# A nanobody against the UPF0235 protein KJ975_01490

The surface this nanobody covers is made up of the target's C-terminal strand, the short helix and loops before it, and part of a neighbouring helix. The target is the UPF0235 protein KJ975_01490 from a Myxococcota bacterium, and the sequence shown may be one domain of it. All structures and binding effects here, however plausible, are computed rather than measured.

Target: MWYAATEGSLTLEIKVFPKSPHSRLGPVDGGRLQVRIHAAPEDGAANAAVVALLARAFGVHQRAVTILLGQTSRMKSVRITGSSVDPAFFEEGFIDVKSK

Starting nanobody: QVQLVESGGGLVQAGGSLRLACIASGRTISTDIMAWFRQAPGKEREFVAAILQSGDIMYYGESVKGRFTISRDNAKNTVYLQMNRLKPEDTAVYFCAADESGRPRRIRPSTFDFWGQGTQVTVSS

A model of the two together, with the target as the first chain:
Amino acid sequence: MWYAATEGSLTLEIKVFPKSPHSRLGPVDGGRLQVRIHAAPEDGAANAAVVALLARAFGVHQRAVTILLGQTSRMKSVRITGSSVDPAFFEEGFIDVKSK
Amino acid sequence: QVQLVESGGGLVQAGGSLRLACIASGRTISTDIMAWFRQAPGKEREFVAAILQSGDIMYYGESVKGRFTISRDNAKNTVYLQMNRLKPEDTAVYFCAADESGRPRRIRPSTFDFWGQGTQVTVSS
Repeated sequence: MWYAATEGSLTLEIKVFPKSPHSRLGPVDGGRLQVRIHAAPEDGAANAAVVALLARAFGVHQRAVTILLGQTSRMKSVRITGSSVDPAFFEEGFIDVKSK
Repeated sequence: QVQLVESGGGLVQAGGSLRLACIASGRTISTDIMAWFRQAPGKEREFVAAILQSGDIMYYGESVKGRFTISRDNAKNTVYLQMNRLKPEDTAVYFCAADESGRPRRIRPSTFDFWGQGTQVTVSS
């Protein structure tokens, strides 16, 4: 299972695809949520872009998004608090976020 | 009294395109999450696409990836669905829906407060 829900909190298993032409979240593949970002893979830029994209997509402030594991890896565990988005959506769906 | 009216449906050959529009009256939809759902005969209403208030965040079902584009024009109180490379499996009644809360949450028919009467799209092989 690629996510766990606890009281008010989601923990997601993700795989990051940097240097993508799309800012896109989902669908799930290989037991991980696909996260596509424009940013290059360098640690600071990619992690900031992941946090920003997840916060926008899950409708929460960036402070509510925490990378728990995999700070230097494309495979990460991330905690999101305070979201009412249903993670099961991403099993057959995806979100596009426009630049600008 | 809120009213959502869909238009742009019709008969089209496979591979063709249609553009649906949903015009709202009785309420400004600029703060709503707007969505399209579809229902084929004998099937449950299926999520197609949704767009958040800003127009920058779009949700899609995997079955329409790369083929459908949702957009909104808040000045015209209108939401659109551009449907390209249509397949017979896209045949359905398409419904426009509004979630007045404007907060991202579960995308199910039950989270939407207002609905149009639907427009038929028929894709012949």

Residues are numbered sequentially along each chain, not by an antibody scheme. Each mutant carries one substitution in the binder and is compared with the parent sequence, the best design up to that point.

## G55S

Problem: The binder's Gly55, in CDR2, only grazes target Lys98. Is the G55S mutant predicted to gain or lose affinity?

Solution: It loses a great deal of predicted affinity, and no reliable binding arrangement emerges. Glycine allows backbone angles that other residues resist, and the loop may need them here.

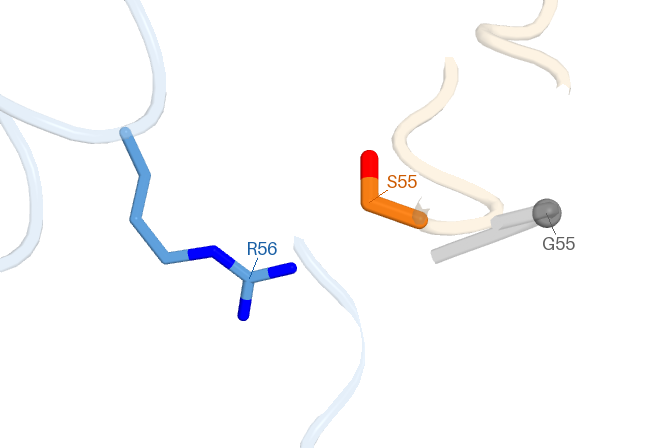
G55S laid onto the parent's pose near target Arg56, with the old side chain gray, the new one orange and target residues blue. In every panel, a dashed line is a polar contact in that particular model; the description keeps to bonds found in a majority of the models.

## G55P

Problem: Proline now replaces the same glycine, which brushes target Lys98. Does G55P improve or worsen predicted binding?

Solution: It worsens it sharply, leaving the nanobody's placement uncertain. Proline restricts the backbone even more than serine, which fits the idea that this loop needs glycine's freedom.

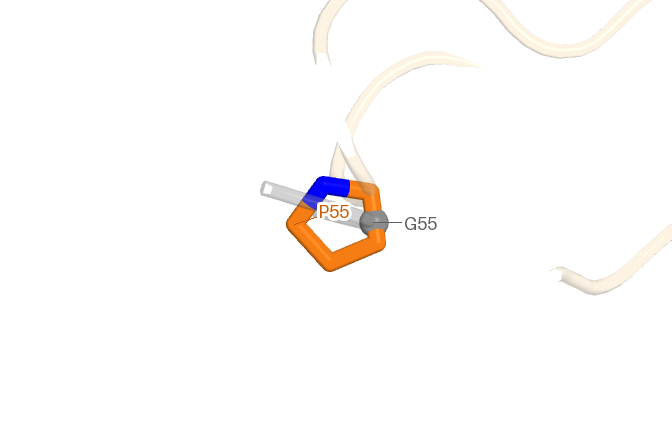
G55P, with no target residue close enough to be drawn.

## D56T

Problem: The binder's Asp56, in CDR2, forms a salt bridge with target Arg56 and a backbone hydrogen bond with target Lys98. What is the verdict on D56T?

Solution: Unfavourable, with much weaker predicted binding and no dependable model of the complex. Threonine is similar in size but uncharged, so losing the salt bridge is the likely cause.

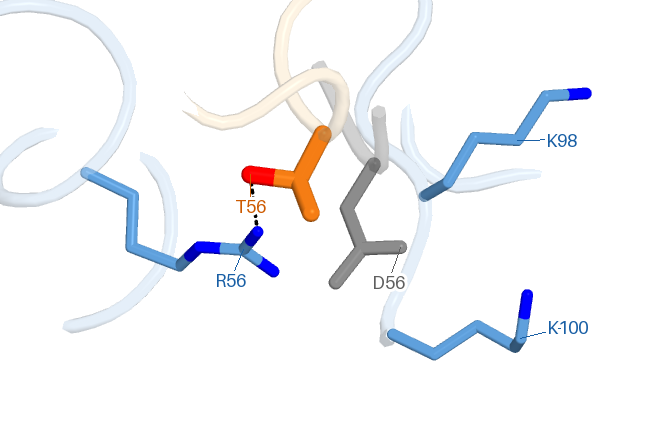
D56T with target Arg56, Lys98 and Lys100.

## Y59T

Problem: The binder's Tyr59, in CDR2, rests against target Phe89 and Ile95 and hydrogen-bonds to the backbone of target Ala57. Does Y59T outperform the parent sequence?

Solution: No, they are predicted to bind about alike, and tyrosine stays. Thr59 keeps both hydrophobic partners and bonds to the backbone of target Phe94 instead. The nanobody shifts: its Leu52 and Pro104 reach target Phe89, and Pro104 gains a backbone bond to target Asp86. Meanwhile its Phe47 leaves Phe89 and its Tyr60 leaves Phe94, so gains and losses may cancel.

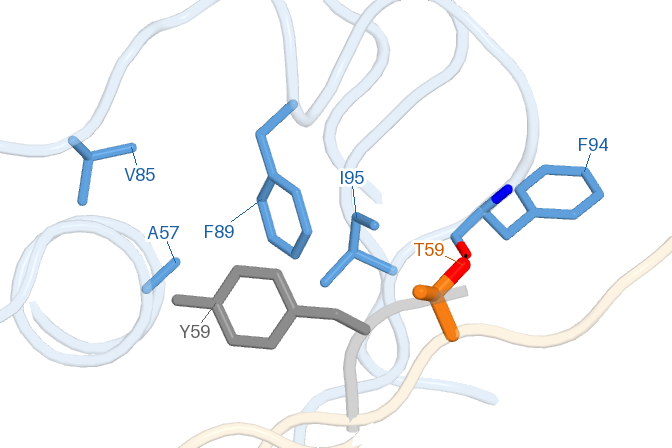
Y59T with target Ala57, Val85, Phe89, Phe94 and Ile95.

## I57G

Problem: The binder's Ile57, in CDR2, lies against target Arg56 and Val97. Does I57G gain or lose affinity?

Solution: It loses heavily in the prediction, with no convincing fit to the target. Removing the side chain probably strips away hydrophobic packing and loosens the backbone.

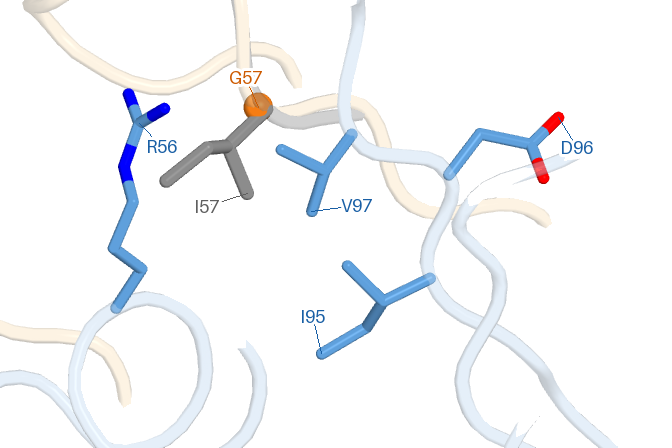
I57G laid onto the parent's pose, with target Arg56, Ile95, Asp96 and Val97.

## L52T

Problem: The binder's Leu52, in CDR2, has no lasting contact with the target. Does L52T improve or worsen binding?

Solution: It improves predicted binding, and this mutant becomes the parent sequence. Thr52 makes no lasting contact either, though the binder's Glu62 now touches target Pro27. The contacts do not readily explain the gain; a smaller, β-branched residue may help CDR2 hold its shape.

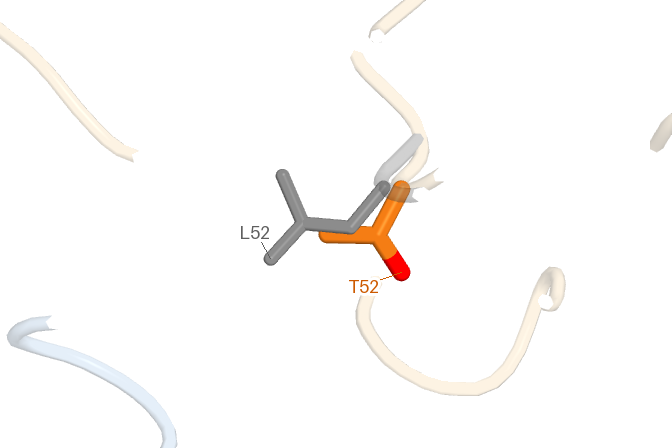
L52T, with no target residue near enough to be shown.

## D56G

Problem: In the parent sequence, now carrying L52T, Asp56 still pairs with target Arg56 and bonds to the backbone of target Lys98. What is the verdict on D56G?

Solution: Strongly unfavourable for predicted binding, and the model cannot place the nanobody with confidence. As with threonine, the negative charge is gone, and glycine's flexibility may add to the cost.

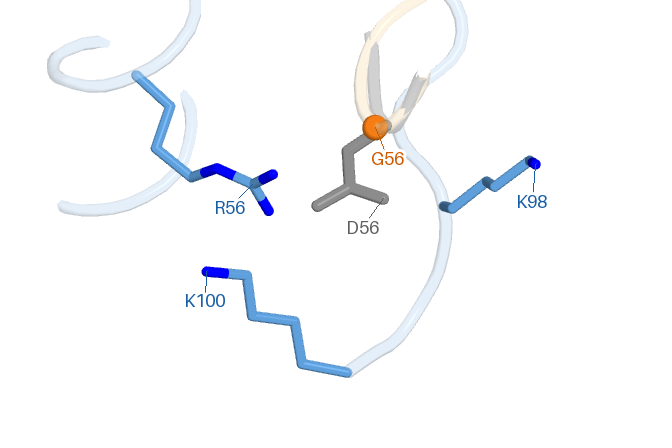
D56G laid onto the parent's pose, with target Arg56, Lys98 and Lys100.

## R108N

Problem: The binder's Arg108, in CDR3, makes no consistent contact with the target. Does R108N outperform the parent sequence?

Solution: No, its predicted binding is far poorer. Asn108 also stays clear of the target, while the binder's Glu62 loses touch with target Pro27 and Glu92. The effect seems indirect: arginine may support the shape of CDR3, or its charge may suit the acidic target residues in this region.

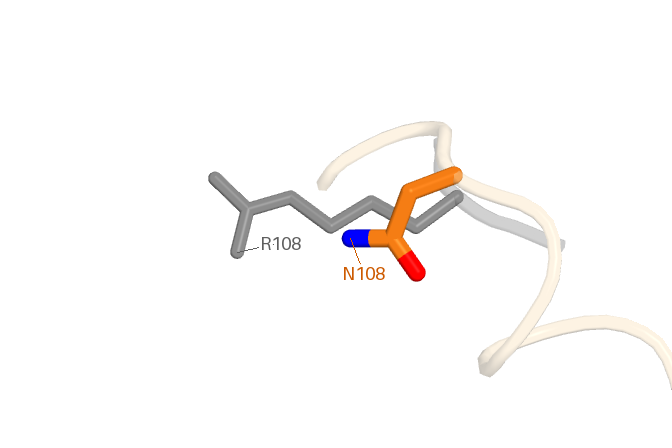
R108N with the parent binder laid onto the new pose and no target residue close enough to be drawn.

## Y59F

Problem: In the current parent sequence, Tyr59 sits against target Phe89 and Ile95. Does Y59F gain or lose affinity?

Solution: It loses predicted affinity. Phe59 touches the same two residues, so the contacts leave the drop unexplained. Perhaps a bulky ring fits imperfectly here, and tyrosine's hydroxyl partly compensates.

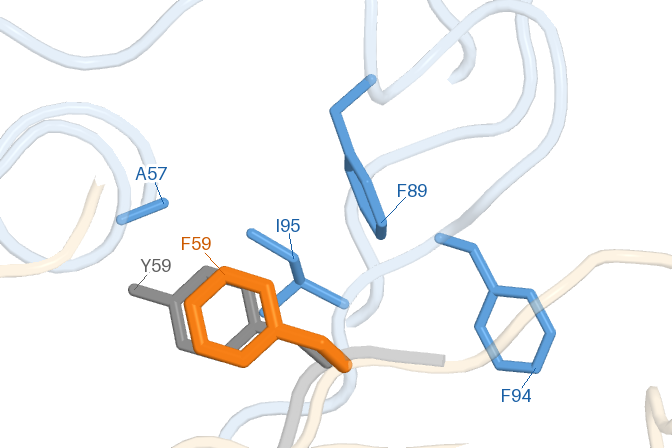
Y59F with target Ala57, Phe89, Phe94 and Ile95.

## I57Q

Problem: Glutamine replaces the binder's Ile57, which leans on target Arg56 and Val97. Does I57Q improve or worsen binding?

Solution: It greatly worsens predicted binding, and no trustworthy complex results. Together with I57G, this suggests that bulk alone is not enough and the site needs a hydrophobic side chain.

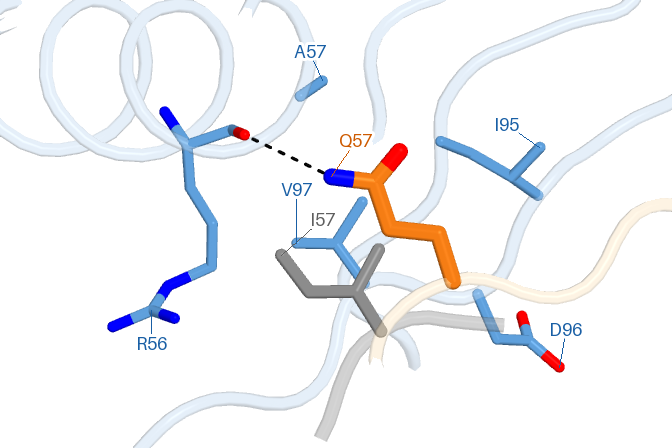
I57Q with target Arg56, Ala57, Ile95, Asp96 and Val97.

## R108Y

Problem: Tyrosine takes the place of the binder's Arg108, which has no stable partner on the target. What is the verdict on R108Y?

Solution: Unfavourable, with weaker predicted binding, though the drop is smaller than for asparagine. Tyr108 just skims target Asp86. Both substitutions remove a positive charge, and tyrosine's bulk may preserve more of arginine's structural role.

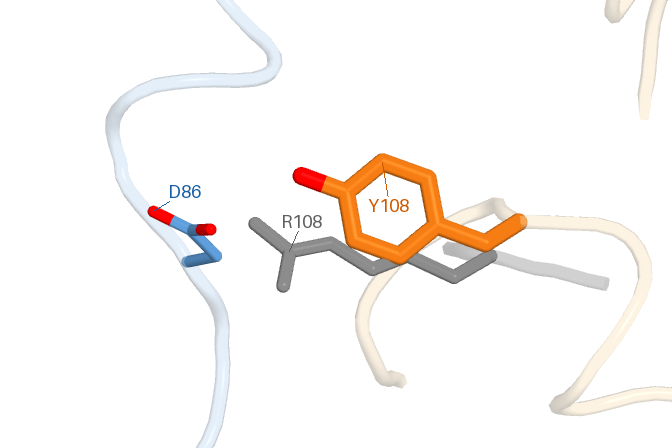
R108Y with target Asp86.

## I107P

Problem: The binder's Ile107, in CDR3, presses against target Phe89. Does I107P outperform the parent sequence?

Solution: No, it falls far short in predicted binding. Pro107 still meets Phe89, but the binder's Glu62 loses target Pro27. Proline may cover the aromatic ring less well or distort CDR3.

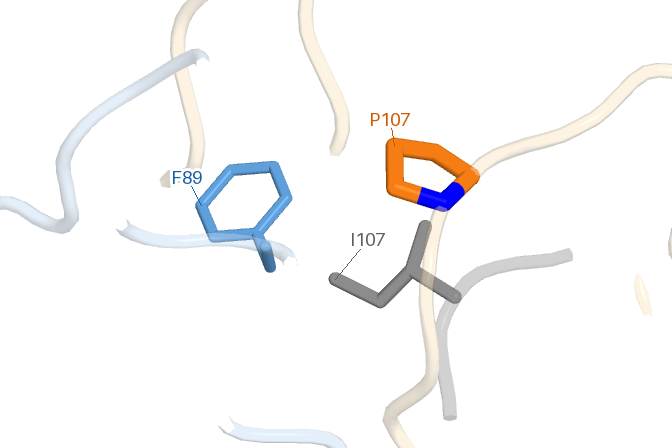
I107P with target Phe89.

## D56W

Problem: Tryptophan replaces the binder's Asp56, the partner of target Arg56 and the Lys98 backbone. Does D56W gain or lose affinity?

Solution: It loses much of its predicted affinity and finds no credible position on the target. Small, medium and large neutral residues all fare badly here, which points to the charge as what matters.

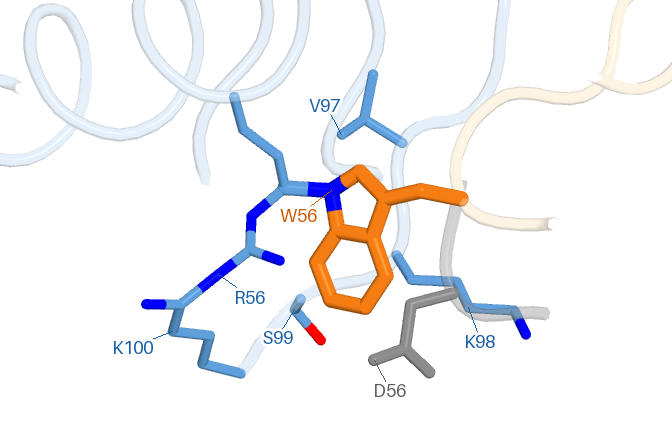
D56W with target Arg56, Val97, Lys98, Ser99 and Lys100.

## Y59I

Problem: Isoleucine replaces the binder's Tyr59, which contacts target Phe89 and Ile95. Does Y59I improve or worsen binding?

Solution: It improves predicted binding and joins L52T in the parent sequence. Ile59 keeps both partners and adds target Gly93. The binder's Ile33 and Thr52 now reach target Phe89, and its Ile57 reaches target Ala57. In exchange, its Phe47 leaves Phe89 and its Tyr60 stops lying against target Phe94 and Asp96. A compact, branched side chain probably lets the surfaces nest more closely than a ring does, while offering more hydrophobic surface than threonine.

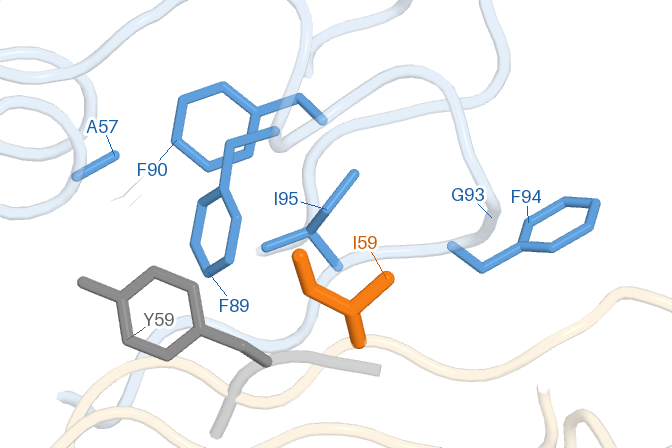
Y59I with target Ala57, Phe89, Phe90, Gly93, Phe94 and Ile95.

## I107K

Problem: With L52T and Y59I in place, the binder's Ile107 touches target Phe89 and Glu92. What is the verdict on I107K?

Solution: Unfavourable, with far weaker predicted binding. Lys107 keeps Phe89 but does not engage Glu92, despite their opposite charges. The binder's Ile33 also loses Phe89, and its Ile59 loses target Gly93. A flexible, charged side chain probably disturbs this hydrophobic cluster.

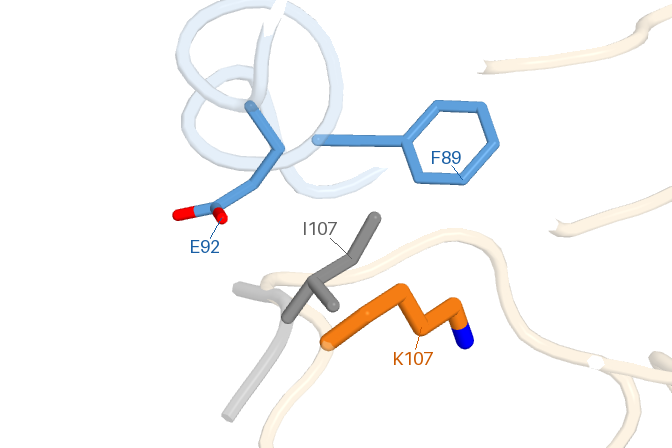
I107K with target Phe89 and Glu92.

## I107R

Problem: Arginine replaces the same Ile107, beside target Phe89 and Glu92. Does I107R outperform the parent sequence?

Solution: No, it is predicted to do far worse, with no well-defined binding mode. As with lysine, the nearby glutamate apparently cannot make up for the loss of isoleucine's fit against Phe89.

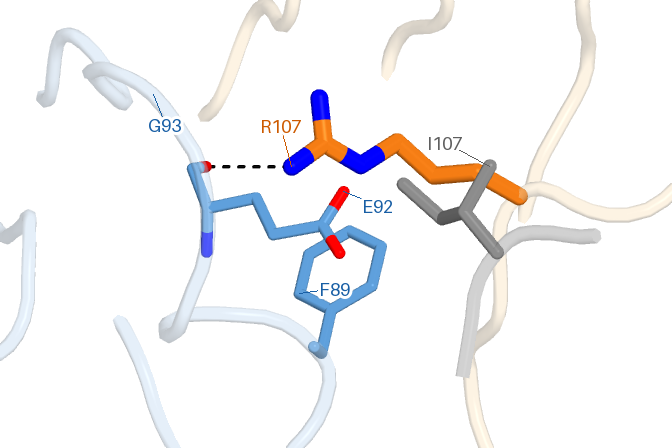
I107R with target Phe89, Glu92 and Gly93.

## The resulting complex

The best design carries L52T and Y59I. It is predicted to bind far better than the starting nanobody, and its interface is modelled with confidence.

Final nanobody: QVQLVESGGGLVQAGGSLRLACIASGRTISTDIMAWFRQAPGKEREFVAAITQSGDIMIYGESVKGRFTISRDNAKNTVYLQMNRLKPEDTAVYFCAADESGRPRRIRPSTFDFWGQGTQVTVSS

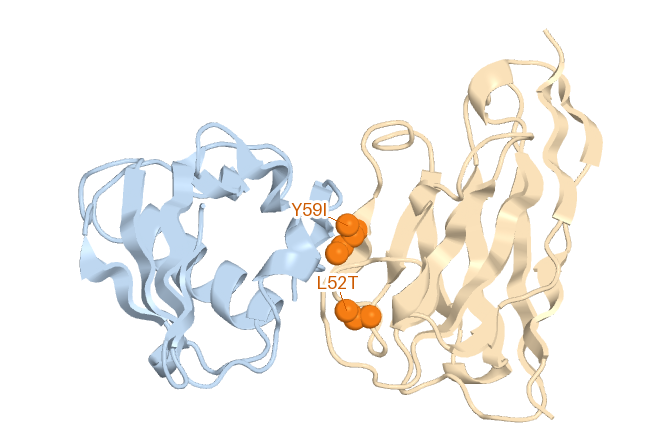
The whole final complex, with the target pale blue, the binder pale orange and the side chains that differ from the start as orange spheres.

## What this target wants from a binder

The predictions favour a close-fitting, largely hydrophobic cluster around target Phe89, supplied by the binder's Ile33, Thr52, Ile59, Pro104 and Ile107. Isoleucine is the best residue tried at both 59 and 107, and threonine does better than leucine at 52.

They also favour pairing with the target's C-terminal strand, where the binder's Asp56, Met58 and Tyr60 make backbone hydrogen bonds to target Lys98, Asp96 and Phe94, respectively. Along this stretch the binder appears to need glycine at 55, a negative charge at 56 for target Arg56, and a hydrophobic side chain at 57 for target Ala57 and Val97. In CDR3, Pro104 bonds to the backbone of target Asp86 and Arg106 forms a salt bridge with target Glu91, though neither position is tested by substitution.

The predictions argue against restricting the backbone at 55, neutralising 56, making 57 tiny or polar, putting phenylalanine at 59, or placing proline or a positive charge at 107. They also favour keeping Arg108, which seems to matter even without a lasting contact with the target.